Interviewer: The starting design is a 94-residue minibinder against a Pseudonocardia signal transduction protein with CBS domains.

Target: MDDVQTDAVTGVVLTAADVMSSPVVTVRADTPIAPAAALLASHGFTAAPVLGRDGNVVGMVTEADLVRGRFSSDAAEATTAVLVDDVMTPPPAALCPDDDLADVAAAMVASDVRSVPIMDGAELVGVVTWRDLLRVVARHERTPEQVRRRRGLRA

Starting binder: SRRRRRRLIEFFRRFLEELKRNEEDFQEHVEGLGEFIDEFEEEDENPEFRSLLMQLVGNMIILIIMKRRGAPDDEIDEQEDAIEDVIERLLAVV

Co-folded model of the target and the binder:
């Protein structure tokens, strides 16, 4: 009888919707990279989805992308602003609010990305990061004191 | 620094061994790791190391979820082997 290995499971299946950041902070593709970096820094975010003219997600951009964009400019191009569009990456594979966290983690590993947009159809509804997943994993490995904290009870 | 990176790798090796033994008391390892990884990501000392570290974190998360669901032993073994491979690759670039 193998009955001890599952004691840590609370019976709650967590999904992308349960852990994602919402509402999402985004940047537009036609935003210059300096304002975009300031926006991310002001919210403490390292990445954001990029929206096109129709409000659709056309990419992801990180603080690292924006920093590299500044160093790729030269004096001959000083009059041309480097845009988020110039430094963003294509969006990773679509994930939806109902995807469970293992599928989200697997997609992030497969794509070598640190954040993924969560889409309900064509609508951007959230973002999941590695820190979100780590926080959830920590809650699933609970001492009795931590279980009380999750339920809003104080020890 | 190389010393910090080696200590991080050893932390993950120990963490994997605790998961293999179904030890229950690793939550502090996970929470502390999140704080350390955020700090390390800001310093960008070695892009290959950072990429492998994130793969390691992701694969550890997958393993924990798989074990909580009671995934088949052969799938658990394959995931543990994948994690060990990432650790070996981290040691090669530290």
């Amino acid at each position: 009888m193998d009955d001890v290995q599952t004691d840590a499971v609370t019976g709650v299946v967590l999904t992308a919707a349960d852990v994602m950041s919402s509402p999402v902070v985004t940047v537009r593709a036609d935003t210059p990279i300096a304002p975009a970096a300031a926006l991310l820094a002001s919210h403490g975010f390292t990445a954001a989805p990029v929206l096109g003219r129709d409000g659709n997600v056309v990419g992801m951009v990180t603080e690292a992308d924006l920093v590299r964009g500044r160093f790729s400019s030269d004096a001959a191009e000083a009059t041309t602003a480097v845009l988020v569009d110039d430094v963003m990456t294509p969006p990773p594979a679509a994930l939806c609010p109902d995807d469970d966290l293992a599928d989200v983690a697997a997609a992030m590993v497969a794509s070598d990305v640190r954040s993924v947009p969560i889409m309900d159809g064509a609508e951007l509804v959230g973002v999941v990061t590695w820190r979100d997943l780590l926080r959830v994993v920590a809650r699933h490995e609970r001492t009795p004191e931590q279980v009380r904290r999750r339920r809003g009870l104080r020890a | 620094s190389r010393r910090r990176r080696r200590r991080l790798i050893e932390f993950f090796r120990r963490f994997l061994e605790e998961l293999k033994r179904n030890e229950e008391d690793f939550q502090e390892h996970v929470e502390g790791l999140g704080e350390f990884i955020d700090e390390f990501e800001e310093e960008d000392e070695n892009p290959e190391f950072r990429s492998l570290l994130m793969q390691l974190v992701g694969n550890m998360i997958i393993l924990i979820i798989m074990k909580r669901r009671g995934a088949p032993d052969d799938e658990i073994d394959e995931q543990e082997d994948a994690i060990e491979d990432v650790i070996e690759r981290l040691l090669a670039v530290v």

How does it sit?

Designer: Its second and third helices lie against a largely helical surface. Binder Ile61 meets target Trp130, Leu133, Leu134 and Val137, while binder Glu41, Arg68 and Arg69 form salt bridges around the edges. All structures and outcomes here are computed predictions, not experimental measurements.

Interviewer: What does the first trial, Met54Gln in helix 3, do?

Designer: Computed binding goes up. Methionine rests against target Arg114 and Trp130, whereas glutamine hydrogen-bonds to Arg114 and Asp112, including the Asp112 backbone. An amide that both donates and accepts hydrogen bonds seems to suit this polar spot. Gln54 joins the baseline, the best design so far.

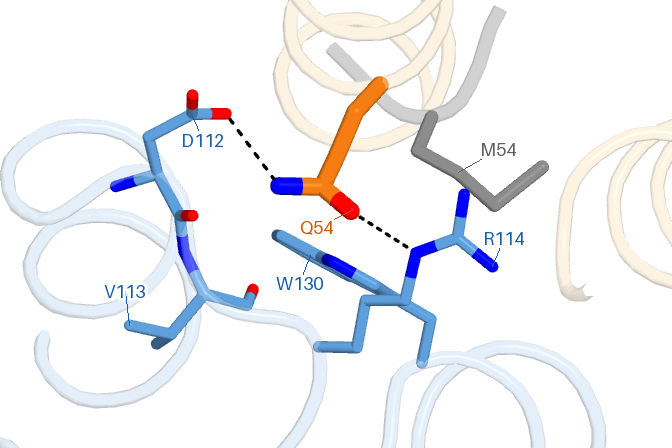
Met54Gln beside target Asp112, Arg114 and Trp130, with the old side chain gray, the new one orange and target residues blue. Here and below, any dashes link polar atoms that lie close in one sampled model; only those that persist from model to model count as bonds in the text.

Interviewer: What about Gln54Glu with Arg69His, both in helix 3?

Designer: Computed binding goes down sharply, and the pair is dropped. No reliable pose emerges, so the new contacts are unknown. Glutamate would put a negative charge near target Asp112 and lack glutamine's hydrogen-bond donor, while histidine would probably give up the salt bridge to target Asp100. Either could be responsible.

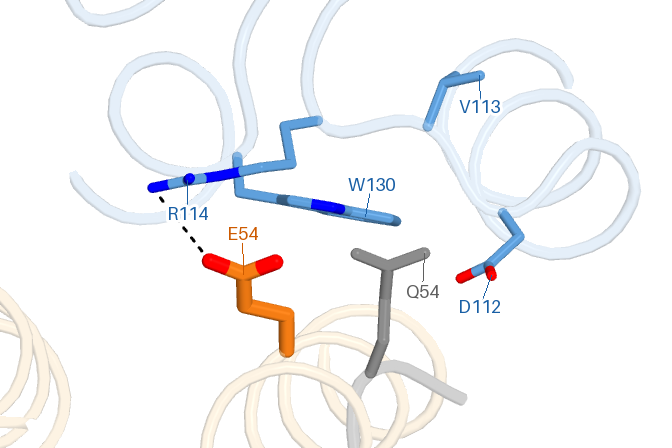
Gln54Glu with target Asp112, Arg114 and Trp130.

Interviewer: And Gln27Arg with Leu33Met, in helix 2?

Designer: Computed binding holds steady, so the baseline stays. Glutamine only grazes target Ala138, and arginine just brushes Ala138 and Arg139. Methionine lies against target Leu134 as leucine does, exchanging one hydrophobic contact for a similar one.

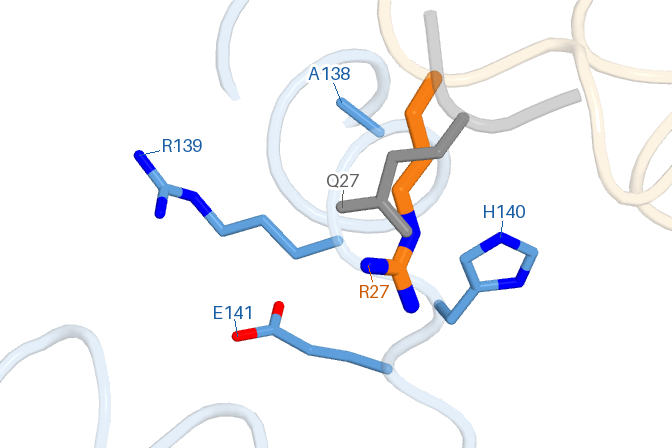
Gln27Arg near target Ala138, Arg139, His140 and Glu141.

Interviewer: Suppose helix 2 takes Asp38Asn and Glu41Tyr.

Designer: Then computed binding goes down, and neither is kept. Asparagine loses aspartate's salt bridge to target Arg131. Tyrosine leans on target Arg114, which glutamate only skims in this baseline. Removing negative charge beside these arginines plausibly costs more than the ring gains, though the edits aren't separated.

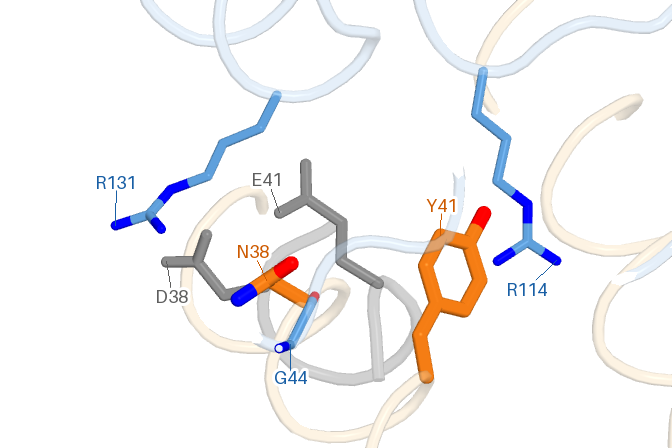
Asp38Asn and Glu41Tyr near target Arg114 and Arg131, with the old binder laid onto the new pose.

Interviewer: How does Val30Ala fare, on the same helix?

Designer: It sends computed binding down. Valine reaches both Leu134 and Ala138 on the target, but alanine reaches only Ala138. The smaller side chain probably leaves this hydrophobic patch less well covered, so Val30 stays.

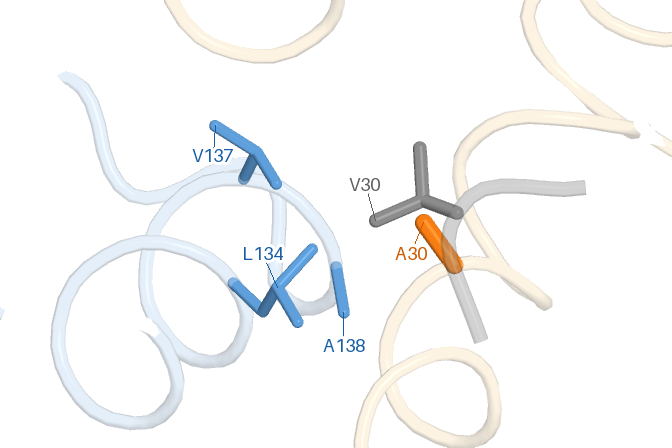
Val30Ala facing target Leu134, Val137 and Ala138.

Interviewer: Next, Glu42Gly in helix 2 with Arg69Gln in helix 3?

Designer: Computed binding goes down, leaving the baseline as it is. The arginine's salt bridge to target Asp100 becomes a hydrogen bond from glutamine. Position 42 has no lasting target contact either way, but glycine can destabilize a helix, so I can't assign the loss to one edit.

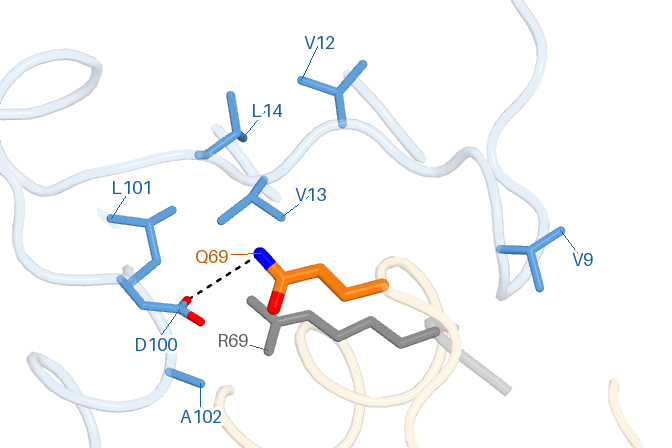
Arg69Gln near target Leu14, Asp100, Leu101 and Ala102.

Interviewer: What comes of Ile37Val in helix 2 and Ile62Leu in helix 3?

Designer: Computed binding goes up, and both enter the baseline. Val37 keeps isoleucine's contact with target Trp130 and adds Leu134. Leu62 keeps target Ala105 and Ala106 and adds Ala102. Both positions remain hydrophobic, which suggests a better fit of shape, although the credit belongs to the pair.

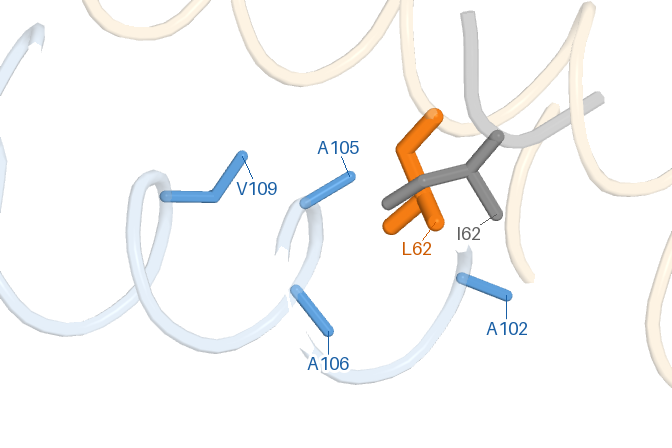
Ile62Leu against target Ala102, Ala105, Ala106 and Val109.

Interviewer: And Gly34Glu in helix 2 with Ile65Val in helix 3?

Designer: Again computed binding goes up, and both are carried forward. Glycine hardly meets target Leu134, whereas glutamate forms a salt bridge with target Arg139 and generally favors a helix more. Val65 retains isoleucine's contacts with target Leu101 and Ala102. Nearby, binder Leu62 trades Ala102 for Val109, and binder Ser51 loses its hydrogen bond to Asp112. The new salt bridge is an appealing explanation, but it isn't tested alone.

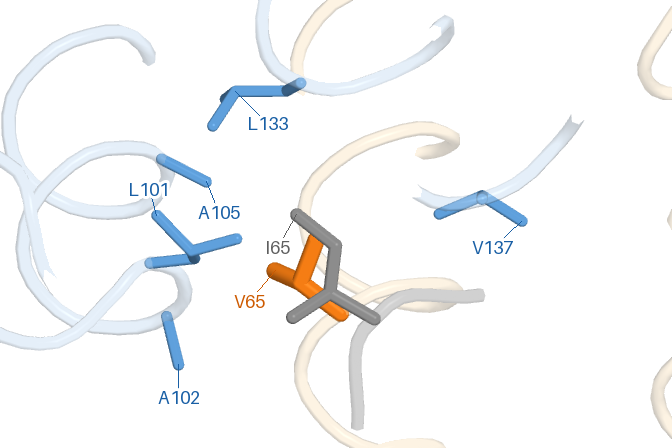
Ile65Val beside target Leu101, Ala102 and Ala105.

Interviewer: What happens with Ile61Val in helix 3 and Arg89Gln in helix 4?

Designer: Computed binding goes down a long way, and both are discarded. Ile61 nestles against target Trp130, Leu133 and Leu134. With valine, the binder repositions and this residue meets Leu101, Ala105 and Val137 instead, while binder Val37 loses Trp130. Position 89 makes no consistent target contact, so I suspect the shortened side chain, though an indirect effect from helix 4 is possible.

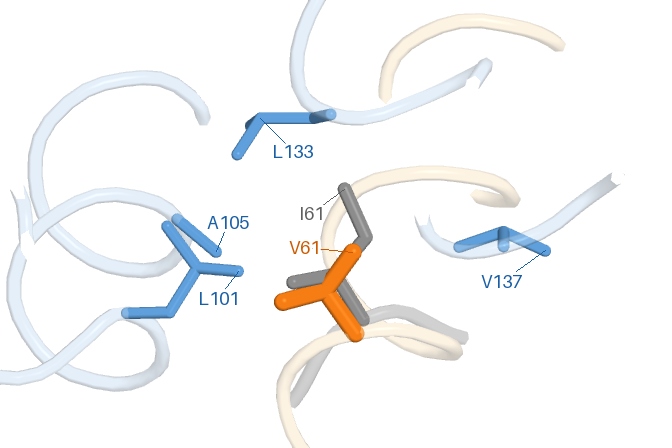
Ile61Val among target Leu101, Ala105, Leu133 and Val137, with the old binder laid onto the new pose.

Interviewer: How about Gln27Ala in helix 2 and Asp85Gly in helix 4?

Designer: Computed binding is essentially unchanged, and the baseline stands. By now Gln27 hydrogen-bonds to target His140 and the Ala138 backbone, and alanine gives up both. Position 85 stays clear of the target. Those hydrogen bonds appear to be worth little, perhaps because water can replace them at the rim.

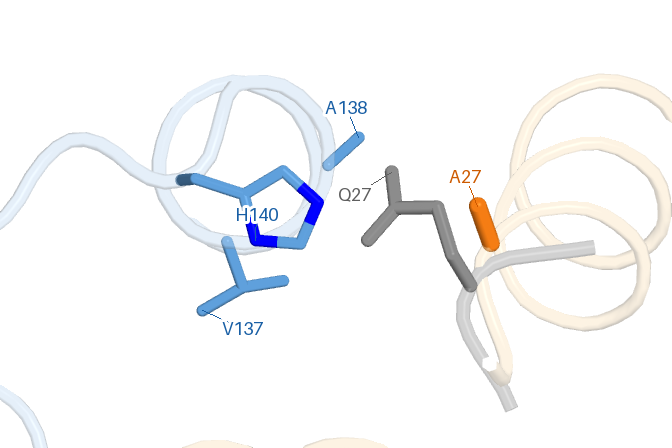
Gln27Ala near target Val137, Ala138 and His140.

Interviewer: And Ile61Val paired with Arg68Val, also in helix 3?

Designer: Computed binding goes down steeply, so the pair is set aside. Val61 keeps only Leu133 of isoleucine's target partners. Val68 loses arginine's contact with target Val137 and its hydrogen bond to the Glu141 backbone, and merely grazes Arg142. Binder Arg69 also loses its salt bridge to Asp103. Both trials containing Val61 suffer heavily, which points toward that edit without isolating it.

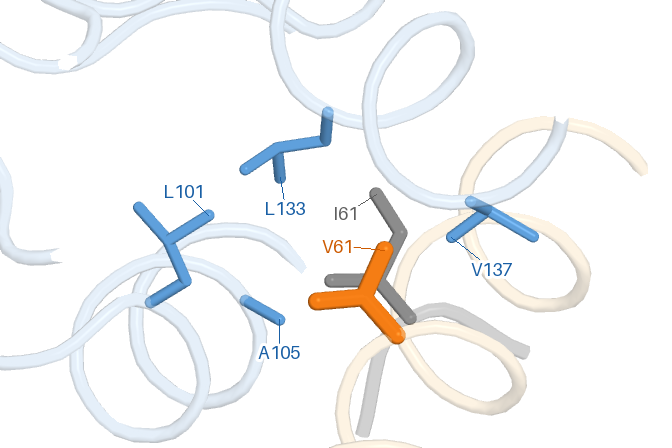
Ile61Val with target Leu101, Ala105, Leu133 and Val137, the old binder laid onto the new pose.

Interviewer: What does Arg69Gln do by itself?

Designer: Computed binding stays about level, and Arg69 remains. Its salt bridges to target Asp100 and Asp103 give way to glancing contacts around Asp100. However, the binder settles differently, and its Glu34 pairs with target Arg114 and Arg131, which may compensate. This casts some suspicion on Glu42Gly in the earlier pair, though the baseline has since changed.

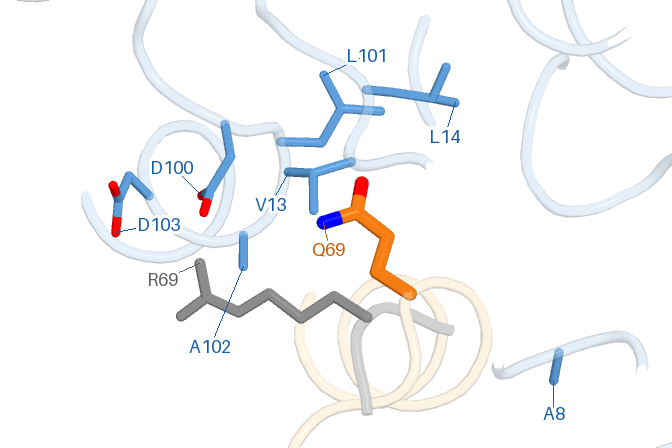
Arg69Gln near target Asp100, Ala102 and Asp103.

Interviewer: And Arg69Gln together with Gly58Val, in the same helix?

Designer: Down goes computed binding, by a large margin, and neither is kept. Gln69 makes the same light contacts as it does alone, so the comparison implicates Gly58Val. Glycine sits just within reach of target Val109 and Trp130, while valine presses on Met108 and Val109. The binder moves, and its Val37 and Phe40 lose Leu134 and Arg114 respectively. Glycine probably lets the helix approach more closely than valine allows.

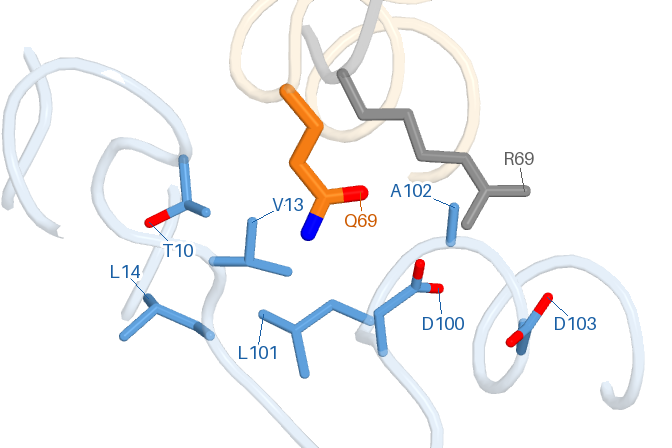
Arg69Gln alongside target Leu14, Asp100, Ala102 and Asp103.

Interviewer: What about Leu33Val in helix 2 with Met66Leu in helix 3?

Designer: Computed binding goes down, and the baseline holds. Position 33 still meets target Leu134, and position 66 still only brushes Ala102, so their own contacts don't explain it. Elsewhere, binder Val37 loses Leu134 while Val30 gains it, hinting at a rearranged fit.

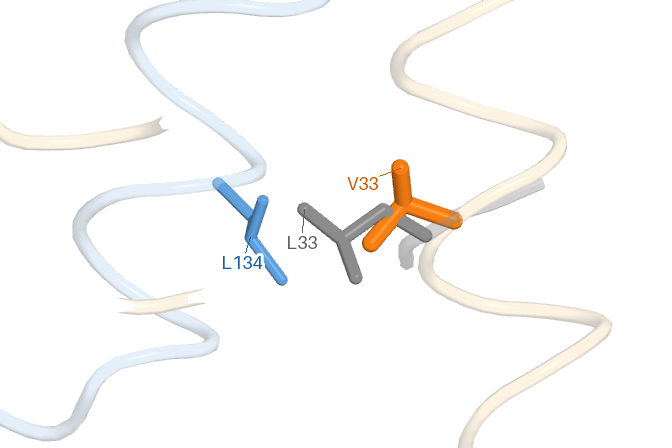
Leu33Val next to target Leu134.

Interviewer: And Ile64Ala, in helix 3?

Designer: That takes computed binding down, so Ile64 stays. Alanine still touches target Val137, but the binder changes position, its Val30 losing Val137 and its Val37 losing Trp130. New salt bridges to target Arg114 and Arg131 don't make up the difference. Isoleucine's bulk may help seat both helices.

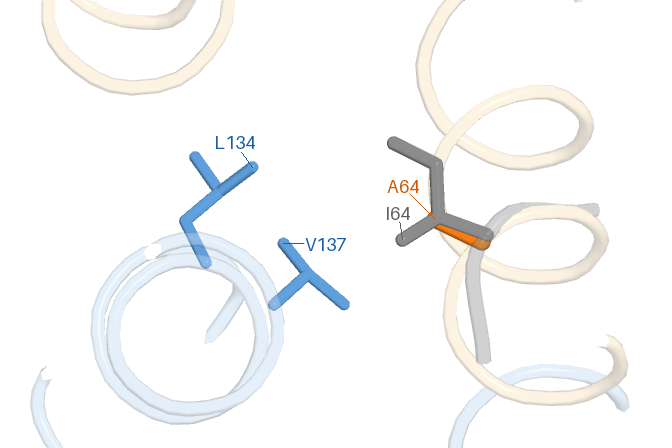
Ile64Ala near target Leu134 and Val137.

Interviewer: Which design comes out best overall?

Designer: The one carrying Gly34Glu, Ile37Val, Met54Gln, Ile62Leu and Ile65Val. Its computed binding is far above the start's, and its interface is predicted with confidence.

Final binder: SRRRRRRLIEFFRRFLEELKRNEEDFQEHVEGLEEFVDEFEEEDENPEFRSLLQQLVGNMILLIVMKRRGAPDDEIDEQEDAIEDVIERLLAVV

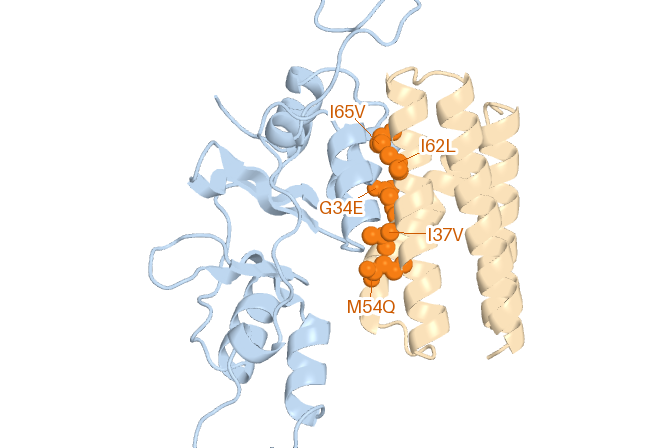
The whole final complex, with the target pale blue, the binder pale orange and side chains that differ from the start as orange spheres.

Interviewer: So what does this target want from a binder?

Designer: The predictions favor a closely fitted hydrophobic center. Binder Ile61, Val30, Leu33, Val37 and Ile64 cover the target stretch from Trp130 to Ala138, while Leu62 and Val65 cover the one from Leu101 to Val109. Around that, they favor glutamine at binder position 54, beside target Asp112 and Arg114, and probably acidic residues at 34, 38 and 41, facing target Arg139, Arg131 and Arg114. Binder positions 27 and 69 look more forgiving.

They argue against shrinking Val30 or Ile64 to alanine and against crowding Gly58 with valine. Less certainly, since those edits come in pairs, they discourage shortening Ile61 or Arg68 and putting a negative charge at position 54.